A binder at this site on the copper iron binding protein of Helicobacter cetorum has two kinds of surface to satisfy at once: exposed nonpolar side chains that need covering, and loops whose hydroxyls and backbone groups need hydrogen-bond partners.

Target sequence: MKASFFVPTITSGSCIERLESYIGDLDGVSHVDVSVAKKKVLVKFSSATSTKAIVEAIRDAGYEAMFNAEEDF

Starting nanobody: EVQLQASGGGLVQPGGSLRLSCAASGITSLINVMSWYRQAPGKQREVVATITSRGRTNYQDSVEGRFTISRDMAKNTVYLQMNSLKPEDTAVYFCNAIIFSSSILEYWGQGTQVTVSS

In silico complex, binder last:
Amino acid sequence: MKASFFVPTITSGSCIERLESYIGDLDGVSHVDVSVAKKKVLVKFSSATSTKAIVEAIRDAGYEAMFNAEEDF
Amino acid sequence: EVQLQASGGGLVQPGGSLRLSCAASGITSLINVMSWYRQAPGKQREVVATITSRGRTNYQDSVEGRFTISRDMAKNTVYLQMNSLKPEDTAVYFCNAIIFSSSILEYWGQGTQVTVSS
């Protein structure tokens, strides 16, 4: 499964590794792609996790996120 | 009607300090993110600092350690404390508010000029 998340709090000073680590530590996450320019995060994941769990991981990393249901893979 | 009112800009010498304020009115829901942006002459508008409703902050690398964003949740007001100002900080500063509802709602304030000059 793929999902896109809008993360308006990403800046040039953001620690992208921290963000990737919090998301990637979730069971079922296989790939995380962060676009600083677009303020978006793309996640590939299995049914072992959910879009809600991914949003919470992004928040725990110190950012704010909304799952973008209208965005395609 | 939603309004974001930014204030606190001015002329200051290098090494000086300014404090910007931006009050949001006409909003009854939670503001998920408040931010400061700036635009220097001939440059694109860029994010300077963001703060979430949980109080988490993020900064542009060129201002980290010198600028502090904060918010007063009760007043729907965001602040930017700018210390150790440099000529390259000269810009029009804009505040921004983002609300997550059924869609993403984004609001911009009018800019306030900050000039750092000896």
């Amino acid at each position: 499964m793929k999902a896109s998340f809008f993360v308006p709090t990403i800046t040039s000073g953001s620690c992208i590794e921290r963000l990737e680590s919090y998301i990637g530590d979730l069971d079922g996450v296989s790939h995380v792609d962060v676009s600083v320019a677009k303020k978006k995060v793309l996640v590939k994941f299995s049914s072992a996790t959910s879009t809600k769990a991914i949003v919470e991981a992004i928040r725990d990393a110190g950012y704010e996120a909304m799952f973008n249901a209208e965005e395609d893979f | 009607e939603v309004q974001l009112q930014a204030s606190g800009g001015g002329l200051v010498q290098p090494g000086g300090s300014l404090r910007l304020s931006c009050a949001a009115s006409g909003i009854t829901s939670l503001i998920n993110v408040m931010s400061w942006y700036r635009q220097a002459p001939g440059k694109q508008r860029e994010v300077v600092a963001t703060i979430t409703s949980r109080g988490r902050t993020n900064y542009q690398d060129s201002v980290e350690g010198r600028f502090t964003i904060s918010r007063d949740m009760a007043k729907n007001t965001v602040y930017l404390q700018m210390n150790s100002l440099k000529p390259e900080d000269t810009a029009v500063y804009f505040c921004n508010a983002i609300i997550f509802s059924s869609s993403i709602l984004e609001y911009w304030g009018q800019g306030t000029q900050v000039t750092v000059s000896s």

The nanobody's CDR3 residues Ile98, Phe100 and Ile104 lie over a patch around target Phe6, Pro8 and Met66. CDR2 and nearby framework residues meet target Thr9 to Gly13 and the loop at Gly62 and Tyr63. All structures and outcomes here are computed predictions of the interface, not measurements. Each design modifies the baseline, meaning the best sequence so far.

## Design 1

Problem: Binder Tyr59 makes backbone hydrogen bonds to target Thr11 and Gly13, while Phe100 covers target Phe6, Pro8 and Glu64 to Met66. What follows from Y59N with F100M?

Solution: Predicted affinity falls, and neither swap is kept. The complex cannot be modelled reliably. Flexible methionine may cover the patch less well than a ring, but the two effects are not separated.

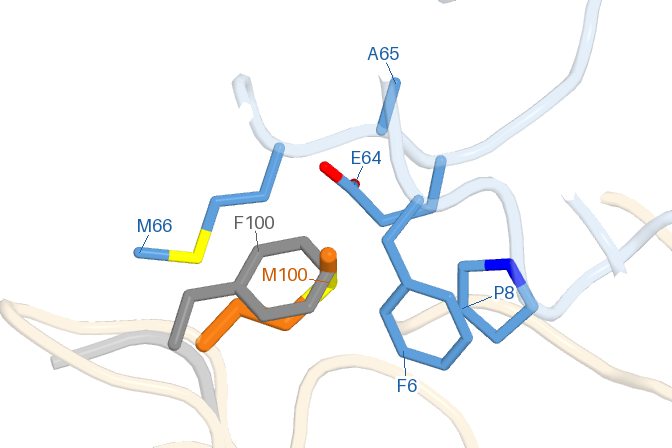
F100M beside target Phe6, Pro8 and Glu64 to Met66, with the old side chain gray, the new one orange and target residues blue. In every panel, a dashed line is a polar contact in that particular model; only those that persist from model to model count as bonds in the text.

## Design 2

Problem: Binder Ser53 has no stable contact, Ile98 rests on target Phe6 and Pro8, and Ser101 grazes target Met66. How do S53K, I98T and S101I fare?

Solution: The trio underperforms in silico and is dropped. Its placement is uncertain, though a smaller, polar threonine could weaken the nonpolar contact.

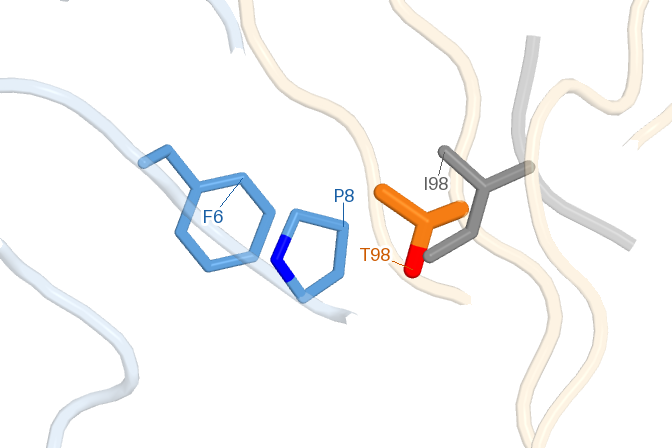
I98T with target Phe6 and Pro8.

## Design 3

Problem: In CDR2, Arg54 brushes target Arg59, while Asn58 hydrogen-bonds to the target's Gly62 backbone and leans on Tyr63. What do R54I and N58L do?

Solution: Predicted affinity is far lower, so the baseline stands. No trustworthy arrangement emerges. Leucine cannot supply asparagine's side-chain hydrogen bond, which may be part of the cost.

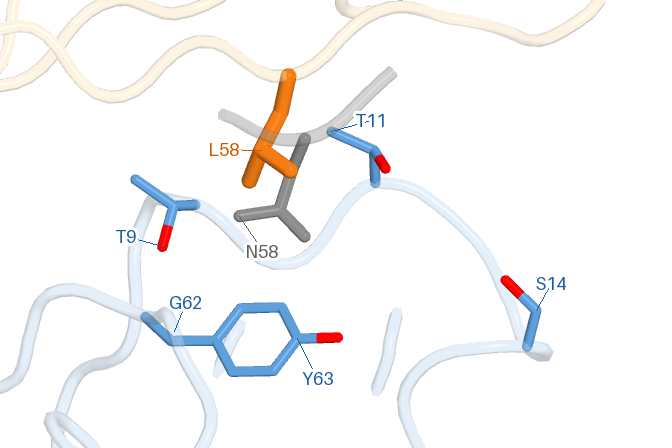
N58L among target Thr9, Thr11, Ser14, Gly62 and Tyr63.

## Design 4

Problem: CDR3 Ser101 only just reaches target Met66. What is the effect of S101N?

Solution: The swap is predicted to be tolerated, with no real change, and is not adopted. Asparagine has the same marginal contact, suggesting that this position contributes little.

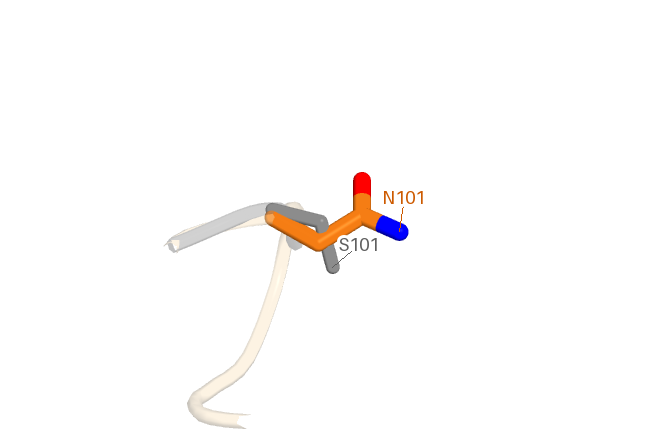
S101N, with no target residue near enough to draw.

## Design 5

Problem: Binder Phe100 spans the patch from target Phe6 to Met66, with Ser101 at its edge. How does F100I with S101L compare?

Solution: Predicted affinity is lower, and the pair is discarded. The new contacts are unresolved. Isoleucine's branching near the backbone might fit poorly, or leucine might crowd the edge.

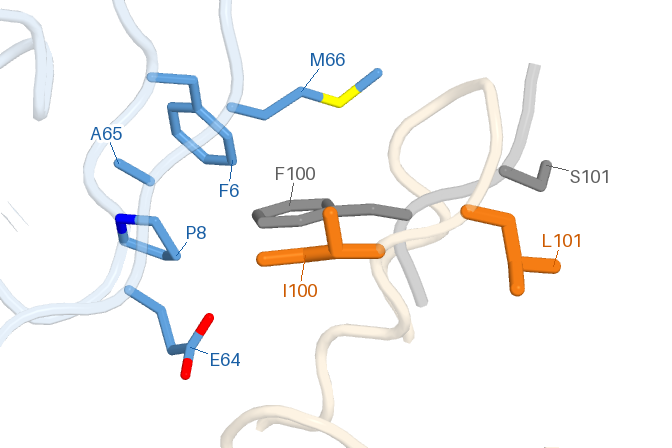
F100I and S101L near target Phe6, Pro8 and Glu64 to Met66.

## Design 6

Problem: Binder Arg54 skims target Arg59, Thr57 has no consistent partner, and Phe100 covers the nonpolar patch. What happens with R54D, T57P and F100L?

Solution: Predicted affinity rises, and all three enter the baseline. Leu100 retains target Phe6, Glu64 and Met66, while Asp54 and Pro57 make no steady contact. Binder Arg56 now bonds to the target's Arg59 backbone and is no longer near the like-charged target Arg18. Binder Asp61 gains a bond to target Ser14, although backbone bonds to target Ser12 and Gly13 are lost. A repositioned CDR2, perhaps stiffened by proline, could explain the gain, but no single swap can be credited.

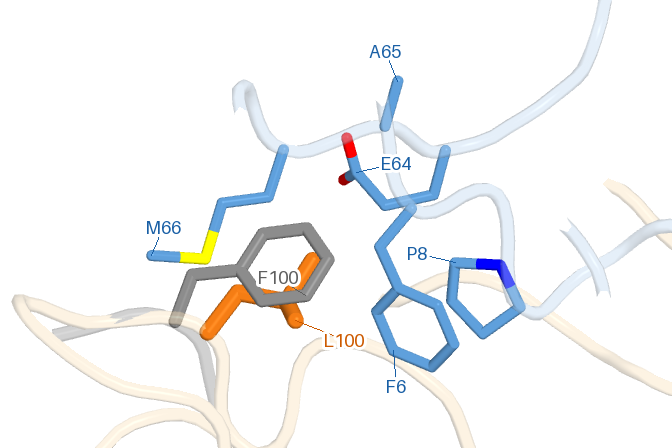
F100L against target Phe6, Pro8 and Glu64 to Met66.

## Design 7

Problem: Binder Arg56 bonds to the backbone of target Arg59 and lies against Gly62. What does the charge reversal R56D bring?

Solution: Predicted affinity is about level, so Arg56 stays. Aspartate keeps the Gly62 contact but loses the bond, while binder Thr50 gains one to the target's Thr9 backbone. These changes may offset each other.

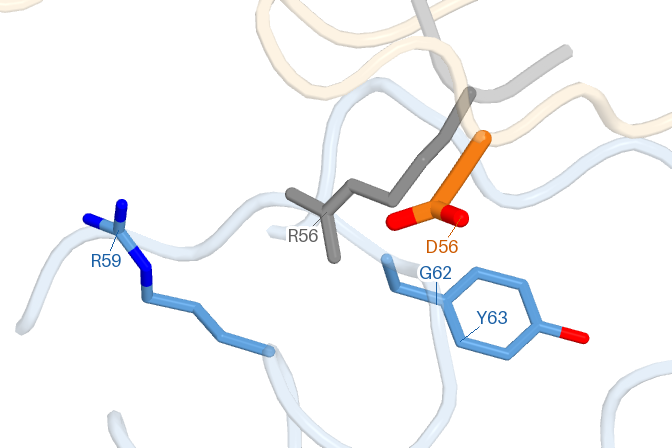
R56D beside target Arg59, Gly62 and Tyr63.

## Design 8

Problem: CDR2 Tyr59 uses its backbone to bond to target Thr11. How does Y59N fare alone?

Solution: It is predicted to be advantageous and joins the baseline. The Thr11 bond persists, binder Thr50 bonds to the target's Thr9 backbone, and binder Asp61 gains packing and a backbone bond with target Ser12. A smaller side chain may let this stretch settle closer. That casts suspicion on F100M in Design 1, though the background differed.

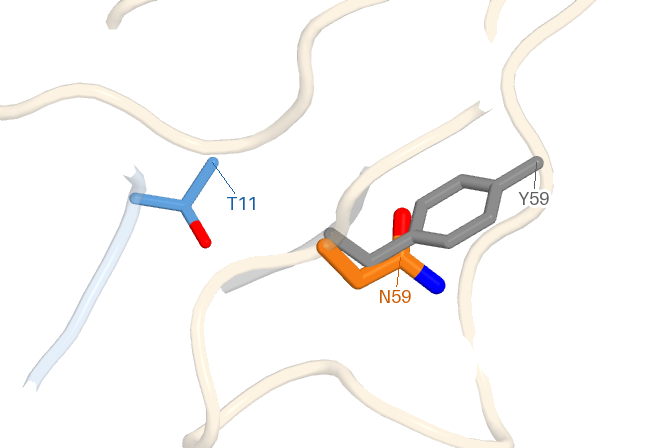
Y59N with target Thr11.

## Design 9

Problem: CDR1 Asn32 lightly touches target Glu64, and binder Arg56 engages target Arg59 and Gly62. What comes of N32D with R56P?

Solution: Predicted affinity falls sharply, and both are dropped. With no dependable model, the cause is open: aspartate may repel Glu64, or proline may distort CDR2.

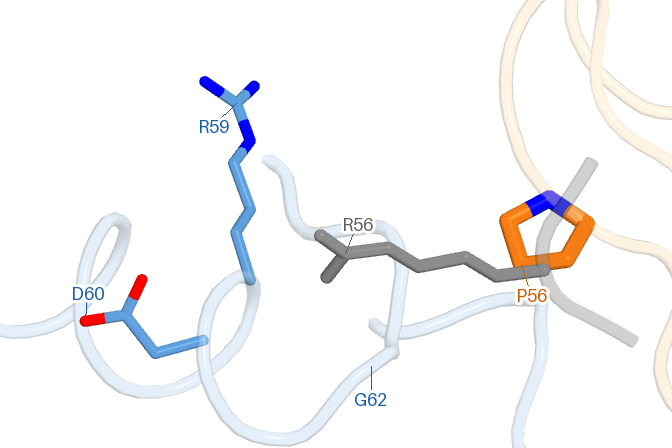
R56P near target Arg59, Asp60 and Gly62.

## Design 10

Problem: Binder Thr50 sits against target Thr9 and bonds to its backbone, while Thr52 grazes target Thr9, Gly62 and Glu64. What about T50H with T52N?

Solution: The pair is predicted to be severely damaging, leaving the baseline unchanged. The binder cannot be placed with confidence. A histidine ring may be too bulky beside Thr9, though Asn52 could share the blame.

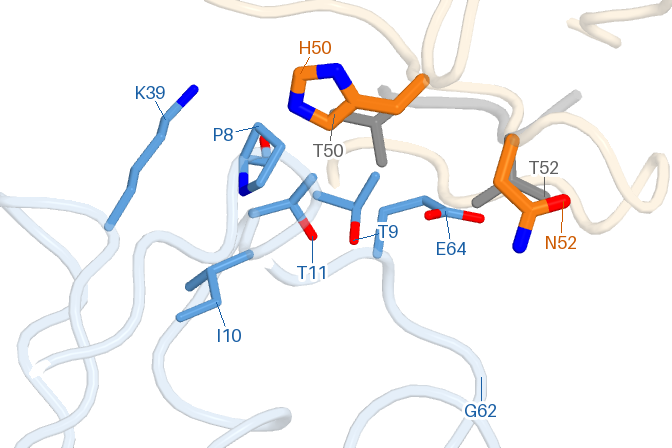
T50H and T52N amid target Pro8 to Thr11, Lys39, Gly62 and Glu64.

## Design 11

Problem: Binder Asn58 bonds to the target's Gly62 backbone and contacts Tyr63. What does N58S change?

Solution: Predicted affinity is much lower, so Asn58 remains. Serine bonds instead to target Thr11 and the Thr9 backbone, and binder Asp61 loses its backbone bond to target Ser12. The new bonds apparently cannot replace asparagine's reach toward the Tyr63 loop.

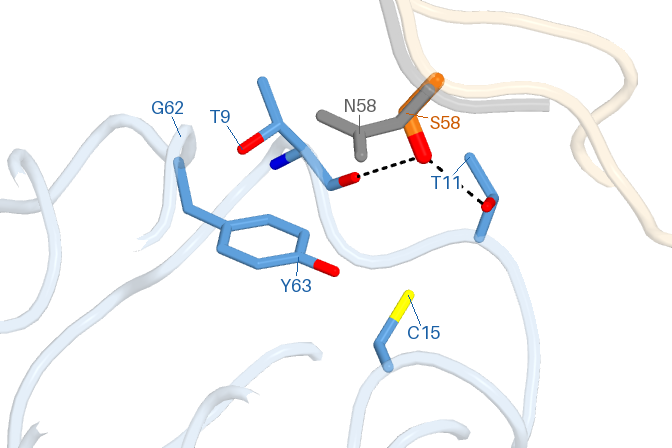
N58S among target Thr9, Thr11, Cys15, Gly62 and Tyr63.

## Design 12

Problem: CDR1 Val33 rests on target Thr9 and Glu64, and binder Leu100 on target Phe6, Glu64 and Met66. How do V33M and L100S perform?

Solution: They underperform badly in silico and are set aside. No reliable contacts can be read. Serine probably leaves nonpolar surface uncovered, and methionine may overfill valine's space.

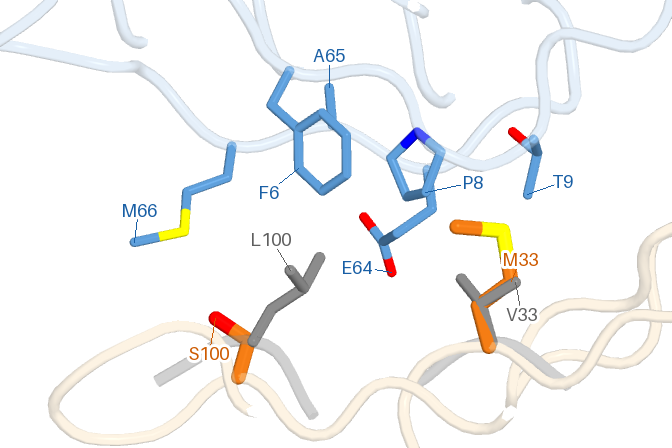
V33M and L100S laid onto the earlier pose, with target Phe6, Pro8, Thr9 and Glu64 to Met66.

## Design 13

Problem: Binder Thr50 both touches and bonds to target Thr9, while Leu100 occupies the nonpolar patch. What results from T50S with L100F?

Solution: Predicted affinity falls, and the baseline holds. Phenylalanine regains target Pro8 and Ala65, but Ser50 touches Thr9 without bonding, and binder Asp61 loses its backbone bond to target Ser12. Broader coverage seems not to repay the lost polar contacts.

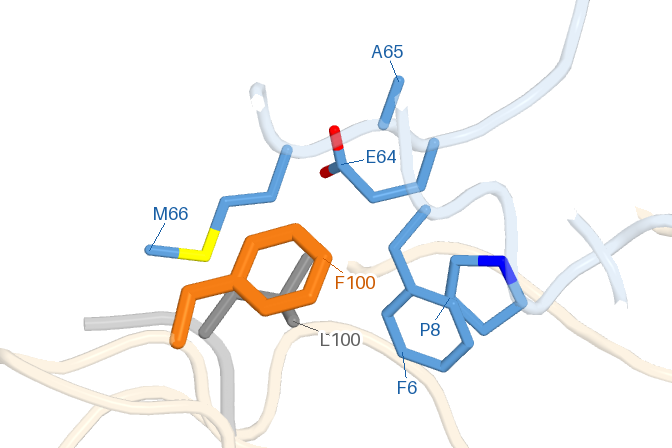
L100F over target Phe6, Pro8 and Glu64 to Met66.

## Design 14

Problem: CDR3 Ile104 contacts target Phe6 and Met66. What does I104W do?

Solution: Predicted affinity is essentially unchanged, and isoleucine is retained. Tryptophan lies against Phe6 alone, where its larger surface may compensate for losing Met66.

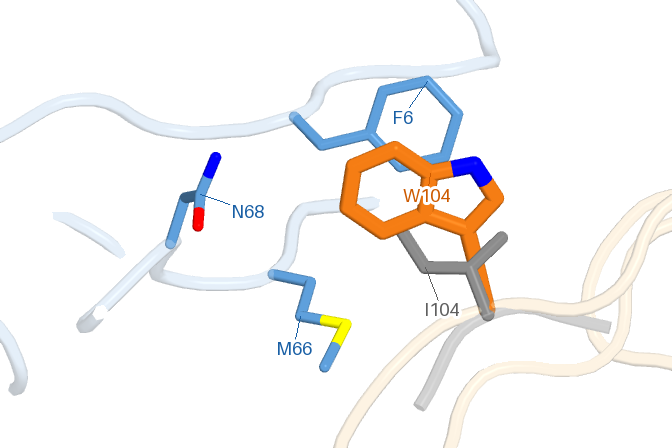
I104W beside target Phe6, Met66 and Asn68.

## Design 15

Problem: Binder Leu100 nestles against target Phe6, Glu64 and Met66. What follows from L100P?

Solution: The swap is predicted to be highly damaging and is rejected. No convincing complex is found. Proline has less reach and restricts the backbone, so it may disrupt both packing and CDR3 shape.

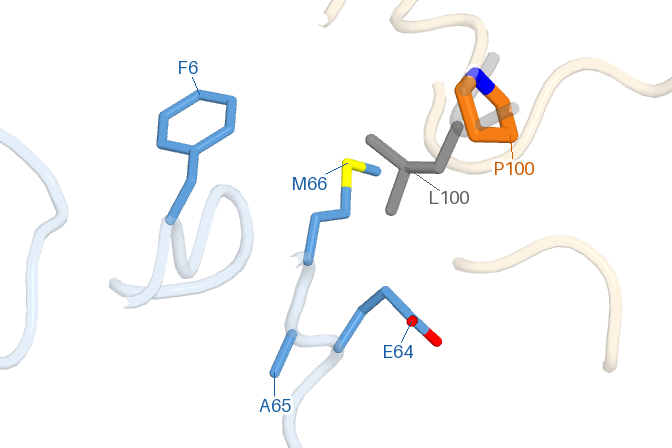
L100P with target Phe6 and Glu64 to Met66.

## Design 16

Problem: Binder Arg56 meets the target's Arg59 backbone and Gly62, while Ile104 meets target Phe6 and Met66. How does R56Y with I104M compare?

Solution: It underperforms in silico and is not kept. Tyr56 stays on Gly62 and bonds to target Arg18 instead. Met104 touches only Phe6, which binder Leu100 no longer covers. Looser CDR3 packing is a plausible cause.

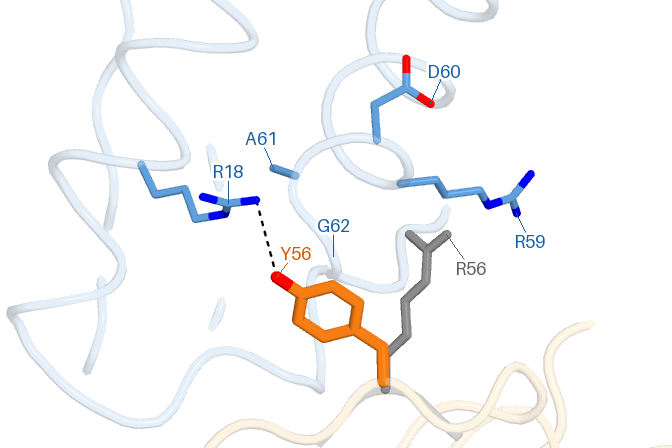
R56Y near target Arg18 and Arg59 to Gly62.

## Design 17

Problem: Binder Asp54 has no stable partner, while Arg56 bonds to the target's Arg59 backbone and touches Gly62. What happens when D54R and R56D exchange their charges?

Solution: Predicted affinity is higher, and this becomes the baseline. Arg54 takes over the backbone bond, and Asp56 keeps the Gly62 contact. Since R56D alone was neutral in an earlier background, the benefit may come from preserving that bond while placing an acid near a basic part of the target.

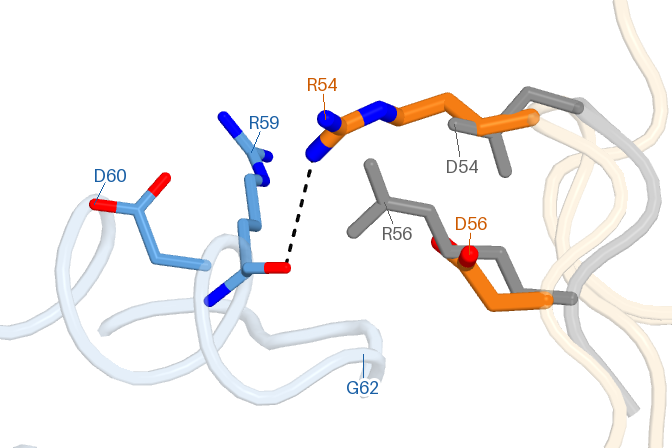
D54R and R56D beside target Arg59, Asp60 and Gly62.

## What the target wants

Design 17 is the best overall, carrying R56D, T57P, Y59N and F100L relative to the start. Its predicted affinity is far higher, and its interface is modelled with moderate confidence.

Final nanobody: EVQLQASGGGLVQPGGSLRLSCAASGITSLINVMSWYRQAPGKQREVVATITSRGDPNNQDSVEGRFTISRDMAKNTVYLQMNSLKPEDTAVYFCNAIILSSSILEYWGQGTQVTVSS

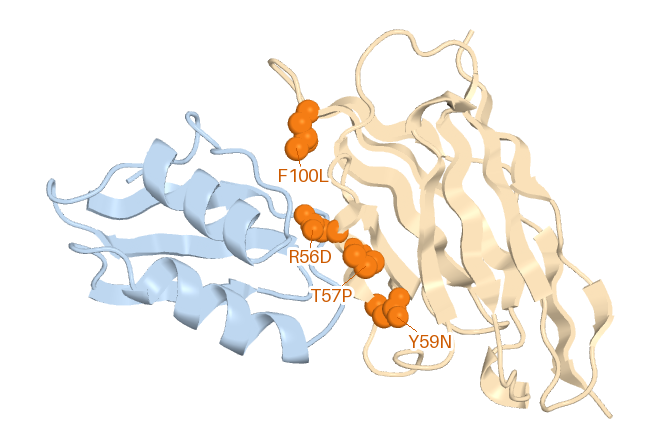
The final complex, with the target pale blue, the binder pale orange and side chains that differ from the start as orange spheres.

The predictions favor nonpolar cover for target Phe6 and Met66, with leucine at binder position 100 and isoleucine or tryptophan at 104. Along target Thr9 to Ser14, they favor compact binder residues: Val33 and Val47 for packing, and Thr50, Asp61 and the backbone of Asn59 for hydrogen bonds. Across target Arg59 to Tyr63, they favor binder Asn58 and an arginine that reaches the target backbone, best placed at 54 alongside Asp56.

They disfavor shortening binder Asn58 to serine or putting proline at 100. Combined swaps also suggest, less firmly, avoiding bulk at 33 and 50, proline at 56, and a small polar residue at 100.